Side-chain edits to a minibinder against a Streptomyces TIR domain protein

A serine in one of the target's helices lay at the heart of the binding site, where the first and third helices of a 73-residue minibinder converged on it. The target was a Toll/interleukin-1 receptor (TIR) domain-containing protein from Streptomyces, and the sequence used may represent only one domain of it. None of the binders was made or assayed, so all structures and effects on binding are computed predictions.

Target sequence: MPRIFINYRTSDALATATLLDRELTARFGADEIFRAGRSIGAGLKFPDEIRKGLRKCDVLVALIGPGWRDACTRDGGRALDDENDWVRVEITEAFRYGLSVLPVLLDRTPRLTRSDVPKALAELTEVQNLVLDHRYPDDGLDRISDAITAAIPELGKLQRPRPSVRSELADGGLRGNFFFGTSTTKGDNVAGDKHVHGPGGRRA

Starting binder sequence: NKLTKEEREAVKLSAEVLEEMGEELKDPKVKKEFDELMKKLSKQIDDPDASYADVDPIFKEIMVLLYIHLESQ

The two are predicted to dock like this:
Amino acid sequence: MPRIFINYRTSDALATATLLDRELTARFGADEIFRAGRSIGAGLKFPDEIRKGLRKCDVLVALIGPGWRDACTRDGGRALDDENDWVRVEITEAFRYGLSVLPVLLDRTPRLTRSDVPKALAELTEVQNLVLDHRYPDDGLDRISDAITAAIPELGKLQRPRPSVRSELADGGLRGNFFFGTSTTKGDNVAGDKHVHGPGGRRA
Amino acid sequence: NKLTKEEREAVKLSAEVLEEMGEELKDPKVKKEFDELMKKLSKQIDDPDASYADVDPIFKEIMVLLYIHLESQ
Repeated sequence: MPRIFINYRTSDALATATLLDRELTARFGADEIFRAGRSIGAGLKFPDEIRKGLRKCDVLVALIGPGWRDACTRDGGRALDDENDWVRVEITEAFRYGLSVLPVLLDRTPRLTRSDVPKALAELTEVQNLVLDHRYPDDGLDRISDAITAAIPELGKLQRPRPSVRSELADGGLRGNFFFGTSTTKGDNVAGDKHVHGPGGRRA
Repeated sequence: NKLTKEEREAVKLSAEVLEEMGEELKDPKVKKEFDELMKKLSKQIDDPDASYADVDPIFKEIMVLLYIHLESQ
């Protein structure tokens, strides 16, 4: 019975969702991961089976890539402003049912502010976010796994051994993270500038 | 409305995953339908004027096709 729900917009984050699915499967087992696409295969936007599955989960991981905020519908309106948008509905239902919601900013996606989202998603901007860079995913994946285990402590017993974090730390990995993290993840101006100028969805 | 550089990169990465998933399709009729949808998607991705409204519906069609047929295999 799955306890972890991965929420994402396909065109925005399918590659990262696939990476995360594989990694969490390796760490926690495939039967812990809810695969959102299954209900799309039934031809329904939000069948009762998805809602039932989401209610049984303990954690929703929301993947937020560069296209998440400003994705548009065919009519030119912003997808997140549509109350029937699949990505939006899954997040609002997760909050409603008391799931732990883990926002994960992908790559250089800047932090969300309240002005970035509709009121229905305002809680999302108040939760501490994680980050995941698909080019250097190890630290982000470890932190996502740790956040999941913090929310679902019994999954800590099911986690498979990975190449030893202690061995990596002994080789200077921790020291590198301390000092290296101040230099390589800088995306100040470029990422912020682009998202400040992102086209606001227009409703037609 | 047009895809930014970062958005287009994410769309391209997502399309690469669809292509990999499609390699697992065994039914030739389904594979042909998949290939036609991927061509349609590729044309939109290559269009410098494309927006999310142009690519998202195609992504959804491809995901539906993959989900129905890979799960049943």

In the starting model, that serine, target S11, formed a hydrogen bond with binder D56 and lay against binder V11, S14 and F59. The binder's first helix ran from target P66 to target L14 and A15, while its third helix reached loop residues including target A71 and R74. A script chose the edits, and each variant was compared with the best design up to that point, called the baseline.

The edit E6D, in the first helix, left predicted binding essentially unchanged. Glutamate had rested against target P66, and aspartate, with the same charge and one methylene group fewer, did likewise. The contact apparently did not need the longer reach. The starting design remained the baseline.

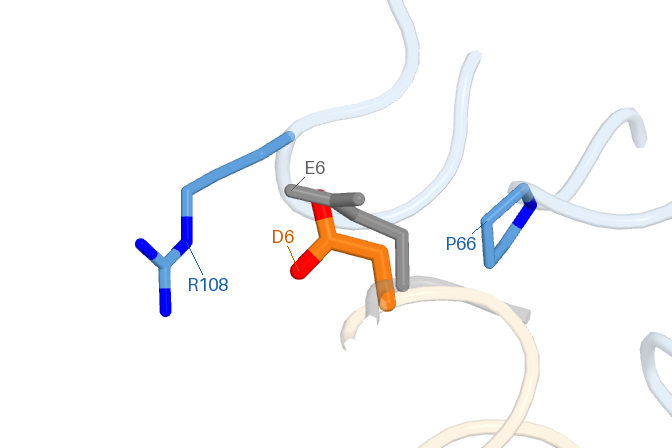
The E6D edit beside target P66 and R108, with the old side chain in gray, the new one in orange and target residues in blue. Each close-up shows one of several predicted models, with close polar atoms joined by dashes; the text goes by what most predictions agree on, which may be fewer bonds.

With K60E, in the third helix, predicted binding was stronger. Lysine had made no lasting contact with the target, whereas glutamate formed a salt bridge with target R74. The binder also shifted, bringing its Y52 against target D70 and its A53 against target C72, and allowing its D56 to hydrogen bond to the C72 backbone. Exchanging a positive charge for a negative one near the arginine probably helped the helix settle against this part of the target. K60E was carried forward.

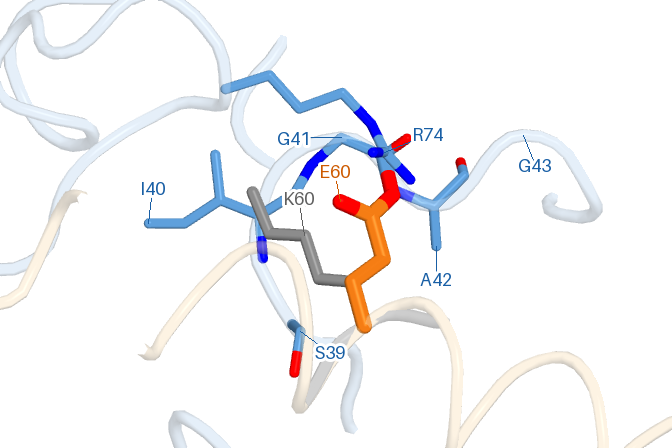
The K60E edit with target S39 to G43 and R74, the old binder superimposed on the new pose.

E61N, at the adjacent position, was superior by the score to that new baseline. Binder E61 had formed its own salt bridge with target R74, and asparagine replaced this with a hydrogen bond as the pose adjusted. The contacts alone did not explain why giving up a salt bridge helped. One possibility is that binder E60 already balanced the arginine's charge, so that a neutral amide could hold it without crowding two carboxylates together. The baseline became K60E+E61N.

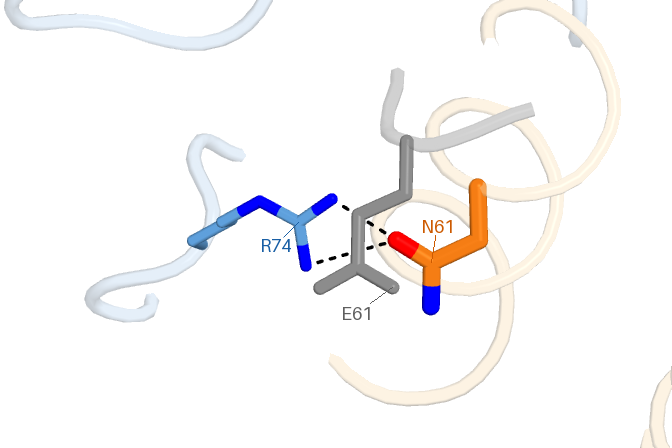
The E61N edit beside target R74.

D56S, also in the third helix, made predicted binding much weaker. Aspartate had linked two parts of the site through hydrogen bonds to target S11 and to the backbone of target C72. Serine held neither steadily, the binder moved, and its Y52 lost contact with target C72. The shorter side chain seemed unable to span the gap that the carboxylate had bridged, and D56 was retained.

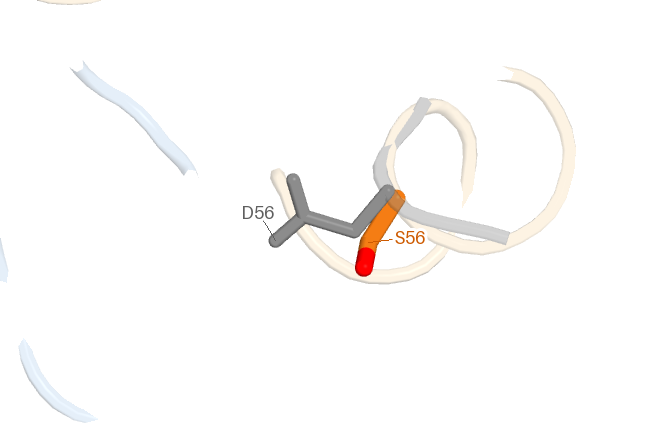
The D56S edit, with the old binder superimposed on the new pose and no target residue near enough to be drawn.

The M21R variant, altered in the first helix, was far inferior by the score and was set aside. Methionine had no persistent target contact in the baseline, yet with arginine the binder could no longer be placed reliably on the target. No lost contact accounted for this, although a charge in place of a hydrophobic side chain may have disturbed the binder's own packing or its approach to the target.

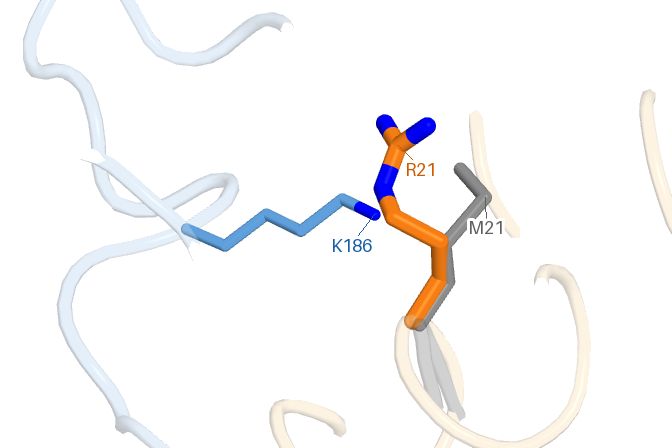
The M21R edit near target K186, with the variant overlaid on the baseline pose.

Predicted binding was far weaker with S14R. Binder S14, in the first helix, had sat against target S11 and hydrogen bonded to the backbone of target T10, S11 and L14. The arginine variant gave no dependable model of the complex. A hydroxyl group nestled so close to the main chain probably left no room for a long, charged replacement. The serine stayed.

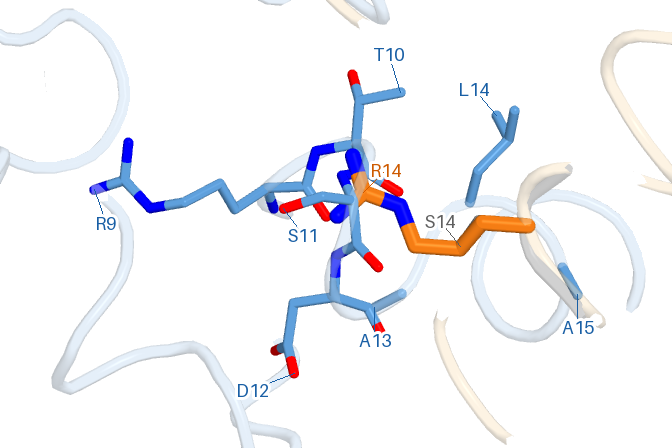
The S14R edit overlaid on the baseline pose, alongside target R9 to A15.

A10S, one helical turn away, was about level with the baseline by the score. Alanine and serine both lay against target P66, and the added hydroxyl gained no hydrogen bond to the target. A shift in pose brought binder Y67 against target I40 without a net benefit. Either small side chain appeared adequate here, and the edit was not adopted.

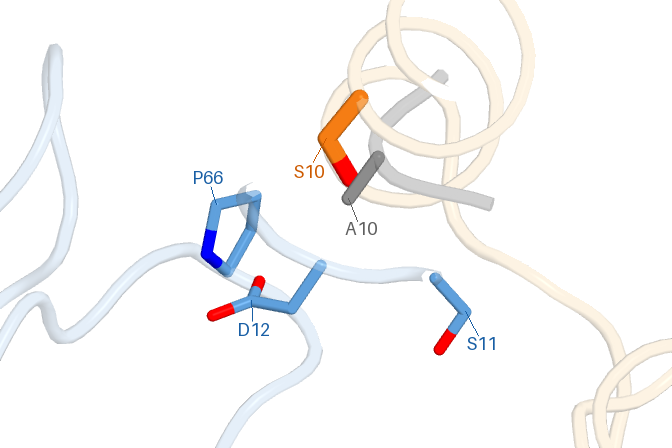
The A10S edit with target S11, D12 and P66.

E60W gave much weaker predicted binding. Glutamate had touched target S39 and paired with target R74, while tryptophan left the binder's placement uncertain. The loss of the negative charge and the bulk of the indole ring could both have contributed, and this variant did not separate them. The baseline kept E60.

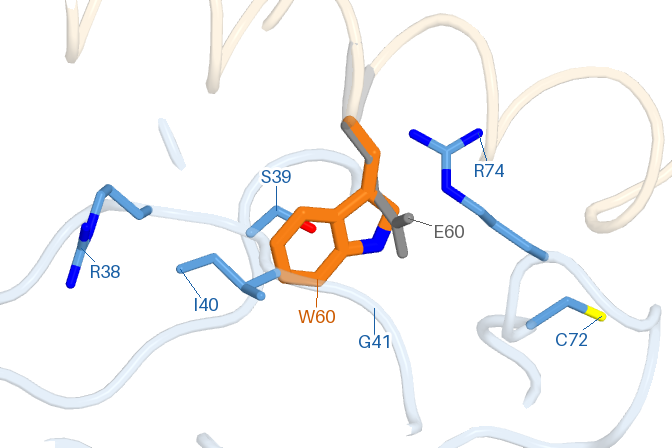
The E60W edit overlaid on the baseline pose, with target R38 to G41, C72 and R74.

By the score, F59R in the third helix was far inferior. The phenyl ring had lain against target S11, and with arginine in its place no trustworthy pose emerged. A flexible, charged chain was probably a poor substitute for a flat nonpolar surface in the middle of the interface, where shedding water would be costly. The edit was dropped.

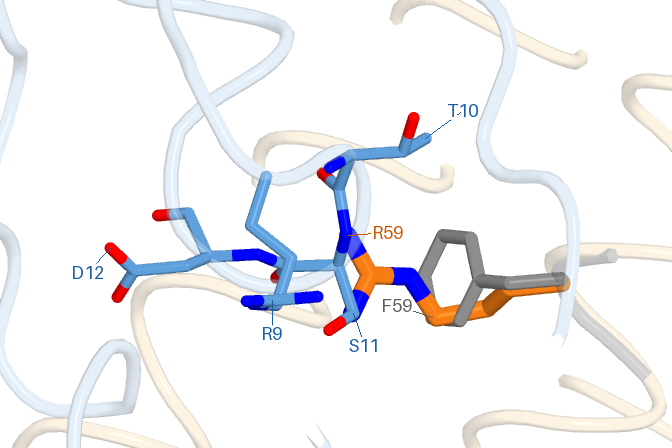
The F59R edit overlaid on the baseline pose, beside target R9, T10, S11 and D12.

E7R, in the first helix, made no appreciable difference to predicted binding. Glutamate had contacted target P66 while lying close to the like charge of target D70. Arginine kept the proline contact, hydrogen bonded to its backbone, and lay against D70 in a salt bridge. However, the pose moved and binder E6 came away from target P66. That loss, or the cost of ordering a long side chain, may have offset the new interactions. The baseline was unchanged.

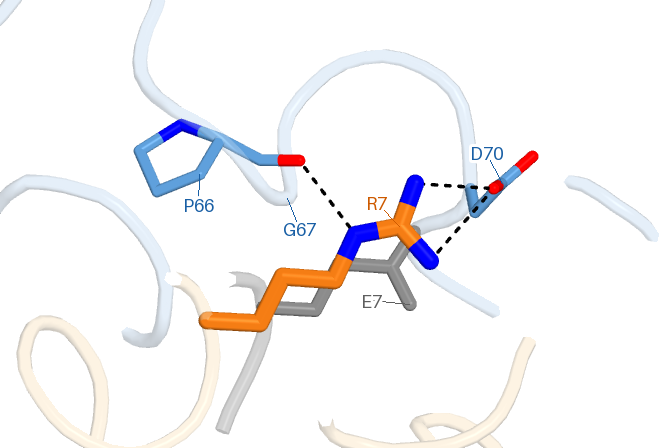
The E7R edit with target P66, G67 and D70.

For F59Y, predicted binding was far weaker. Tyrosine preserved the aromatic ring that had met target S11 and added only a hydroxyl group, yet the complex could not be modelled with confidence. Aromatic character alone was therefore insufficient, perhaps because the tip of the ring occupied a space too tight or too nonpolar for the hydroxyl. Phenylalanine was kept.

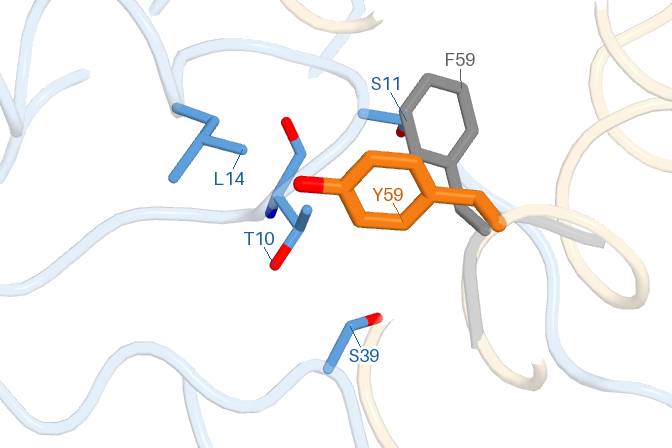
The F59Y edit overlaid on the baseline pose, with target T10, S11, L14 and S39.

E60K, which restored the starting residue, was far inferior by the score and was discarded. In place of glutamate's contact with target S39 and salt bridge with target R74, lysine only grazed target G41. As the binder shifted, its N61 lost the hydrogen bond to R74 and its Y52 left target D70. Together with K60E and E60W, this suggested that a negative charge at position 60 helped to position the neighbouring contacts as well as making its own.

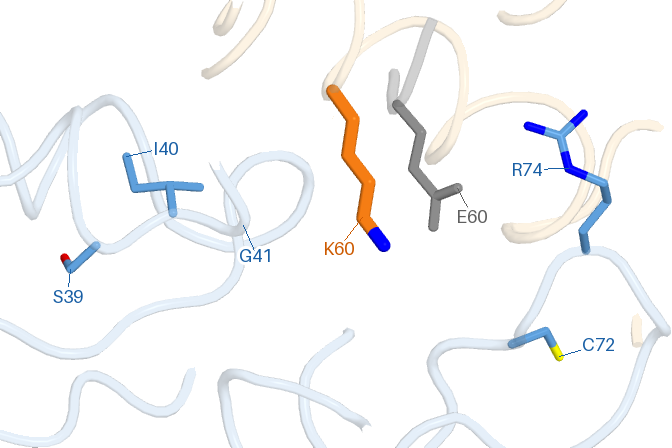
The E60K edit with target S39, I40, G41, C72 and R74.

The F59K variant showed much weaker predicted binding and was not taken forward. With lysine replacing the ring that had rested on target S11, the binder had no well-defined position. Arginine, tyrosine and lysine differ in shape but all introduce a polar group, so their shared outcome pointed to a need for a closely fitting nonpolar side chain. Other nonpolar residues were not examined there.

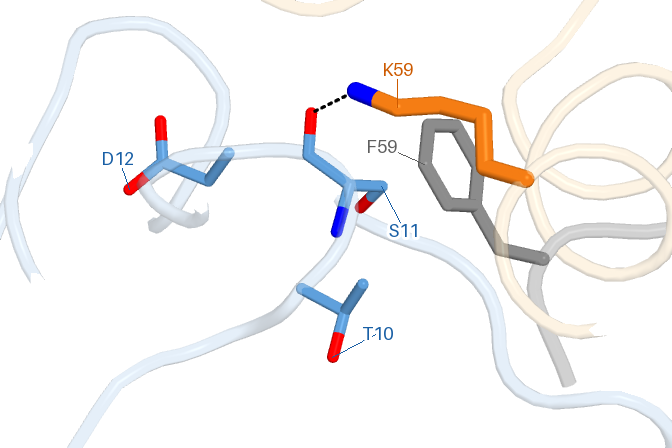
The F59K edit beside target T10, S11 and D12.

E7Q produced stronger predicted binding. Glutamine removed the like-charge pairing with target D70 and hydrogen bonded to that residue instead. In the adjusted pose it also kept the contact with target P66, bonded to the P66 backbone and touched target G67. Since arginine had also relieved the repulsion without any net gain, the benefit probably depended on offering hydrogen bond donors from a side chain of about the original size. The baseline became E7Q+K60E+E61N.

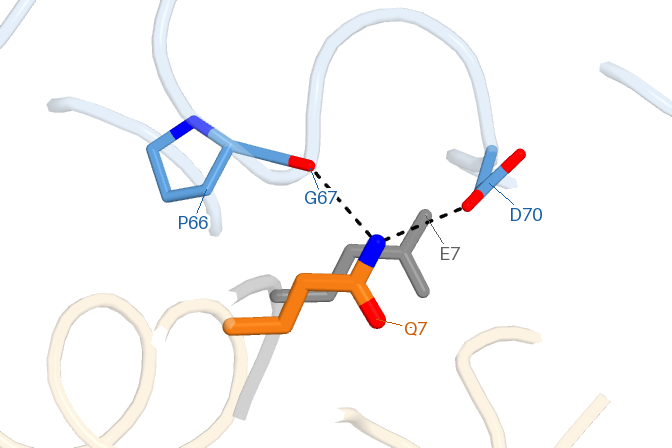
The E7Q edit with target P66, G67 and D70.

Applied to this baseline, D56S was inferior by the score, though less severely than before. Serine kept the hydrogen bond to the backbone of target C72, but lost aspartate's bond to target S11 and its contact with target A71. The shifted binder drew its A53 away from C72, while its M21 met target F178 and its E24 formed a salt bridge with target R175. These gains evidently did not compensate. Both serine variants had broken the link between target S11 and C72, which supported a bridging role for the aspartate, and D56 was again retained.

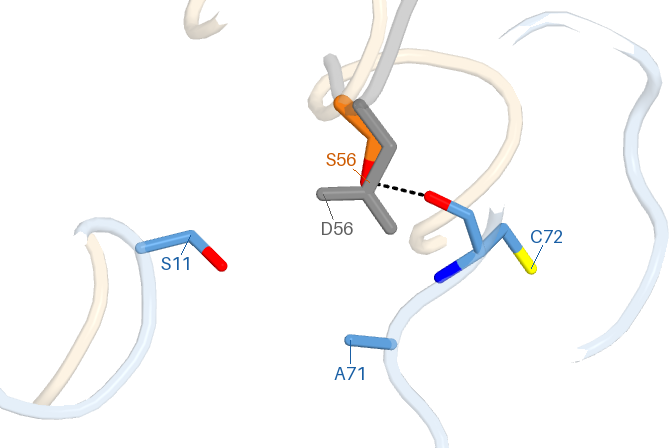
The D56S edit with target S11, A71 and C72.

After K39A, in the second helix, predicted binding was about the same. Neither lysine nor alanine made a sustained contact with the target, and although the pose shifted, the result was consistent with a position outside the interface. The edit was not kept.

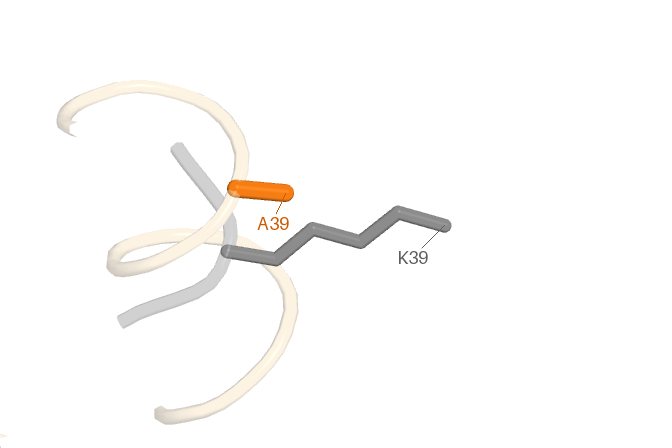
The K39A edit, with no target residue close enough to be shown.

The best design overall was E7Q+K60E+E61N. Its predicted binding was far stronger than that of the starting design, and its interface was modelled with confidence.

Final binder sequence: NKLTKEQREAVKLSAEVLEEMGEELKDPKVKKEFDELMKKLSKQIDDPDASYADVDPIFENIMVLLYIHLESQ

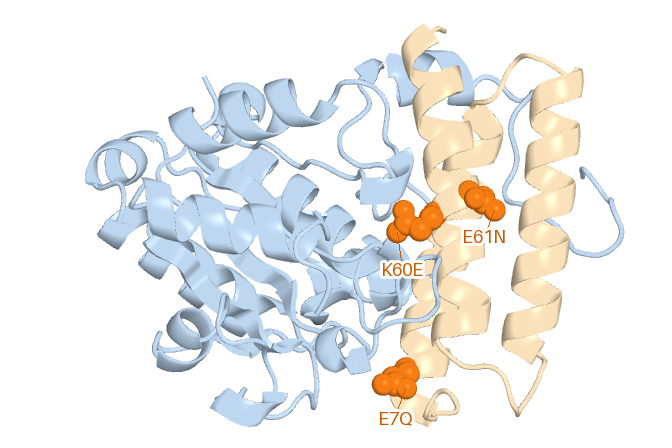
The whole final complex, with the target in pale blue, the binder in pale orange and the side chains changed by E7Q+K60E+E61N as orange spheres.

Taken together, the predictions favored a binder that surrounded target S11 with a small hydrogen-bonding serine at position 14, an aspartate at position 56 that also reached the target C72 backbone, and a nonpolar phenylalanine at position 59. Near target R74, they favored an acidic residue at position 60 beside a neutral amide at 61, although in the final model E60 lay against the arginine without the earlier salt bridge. Near target P66 and D70, glutamine at position 7 was preferred to either charged residue examined, while positions 6 and 10 tolerated conservative edits. The modelled interface also included binder Y52 against target G67 and D70 to C72, binder V17 and L18 against target L14, and binder E20, M21 and E24 against target F180, but of these binder residues only M21 was varied.

The predictions argued against arginine at binder positions 14 and 21, shortening D56 to serine, a charge or hydroxyl at position 59, and lysine or tryptophan at position 60. They also gave no automatic reward for a salt bridge, since at positions 7 and 61 a well-placed neutral hydrogen bond partner served better.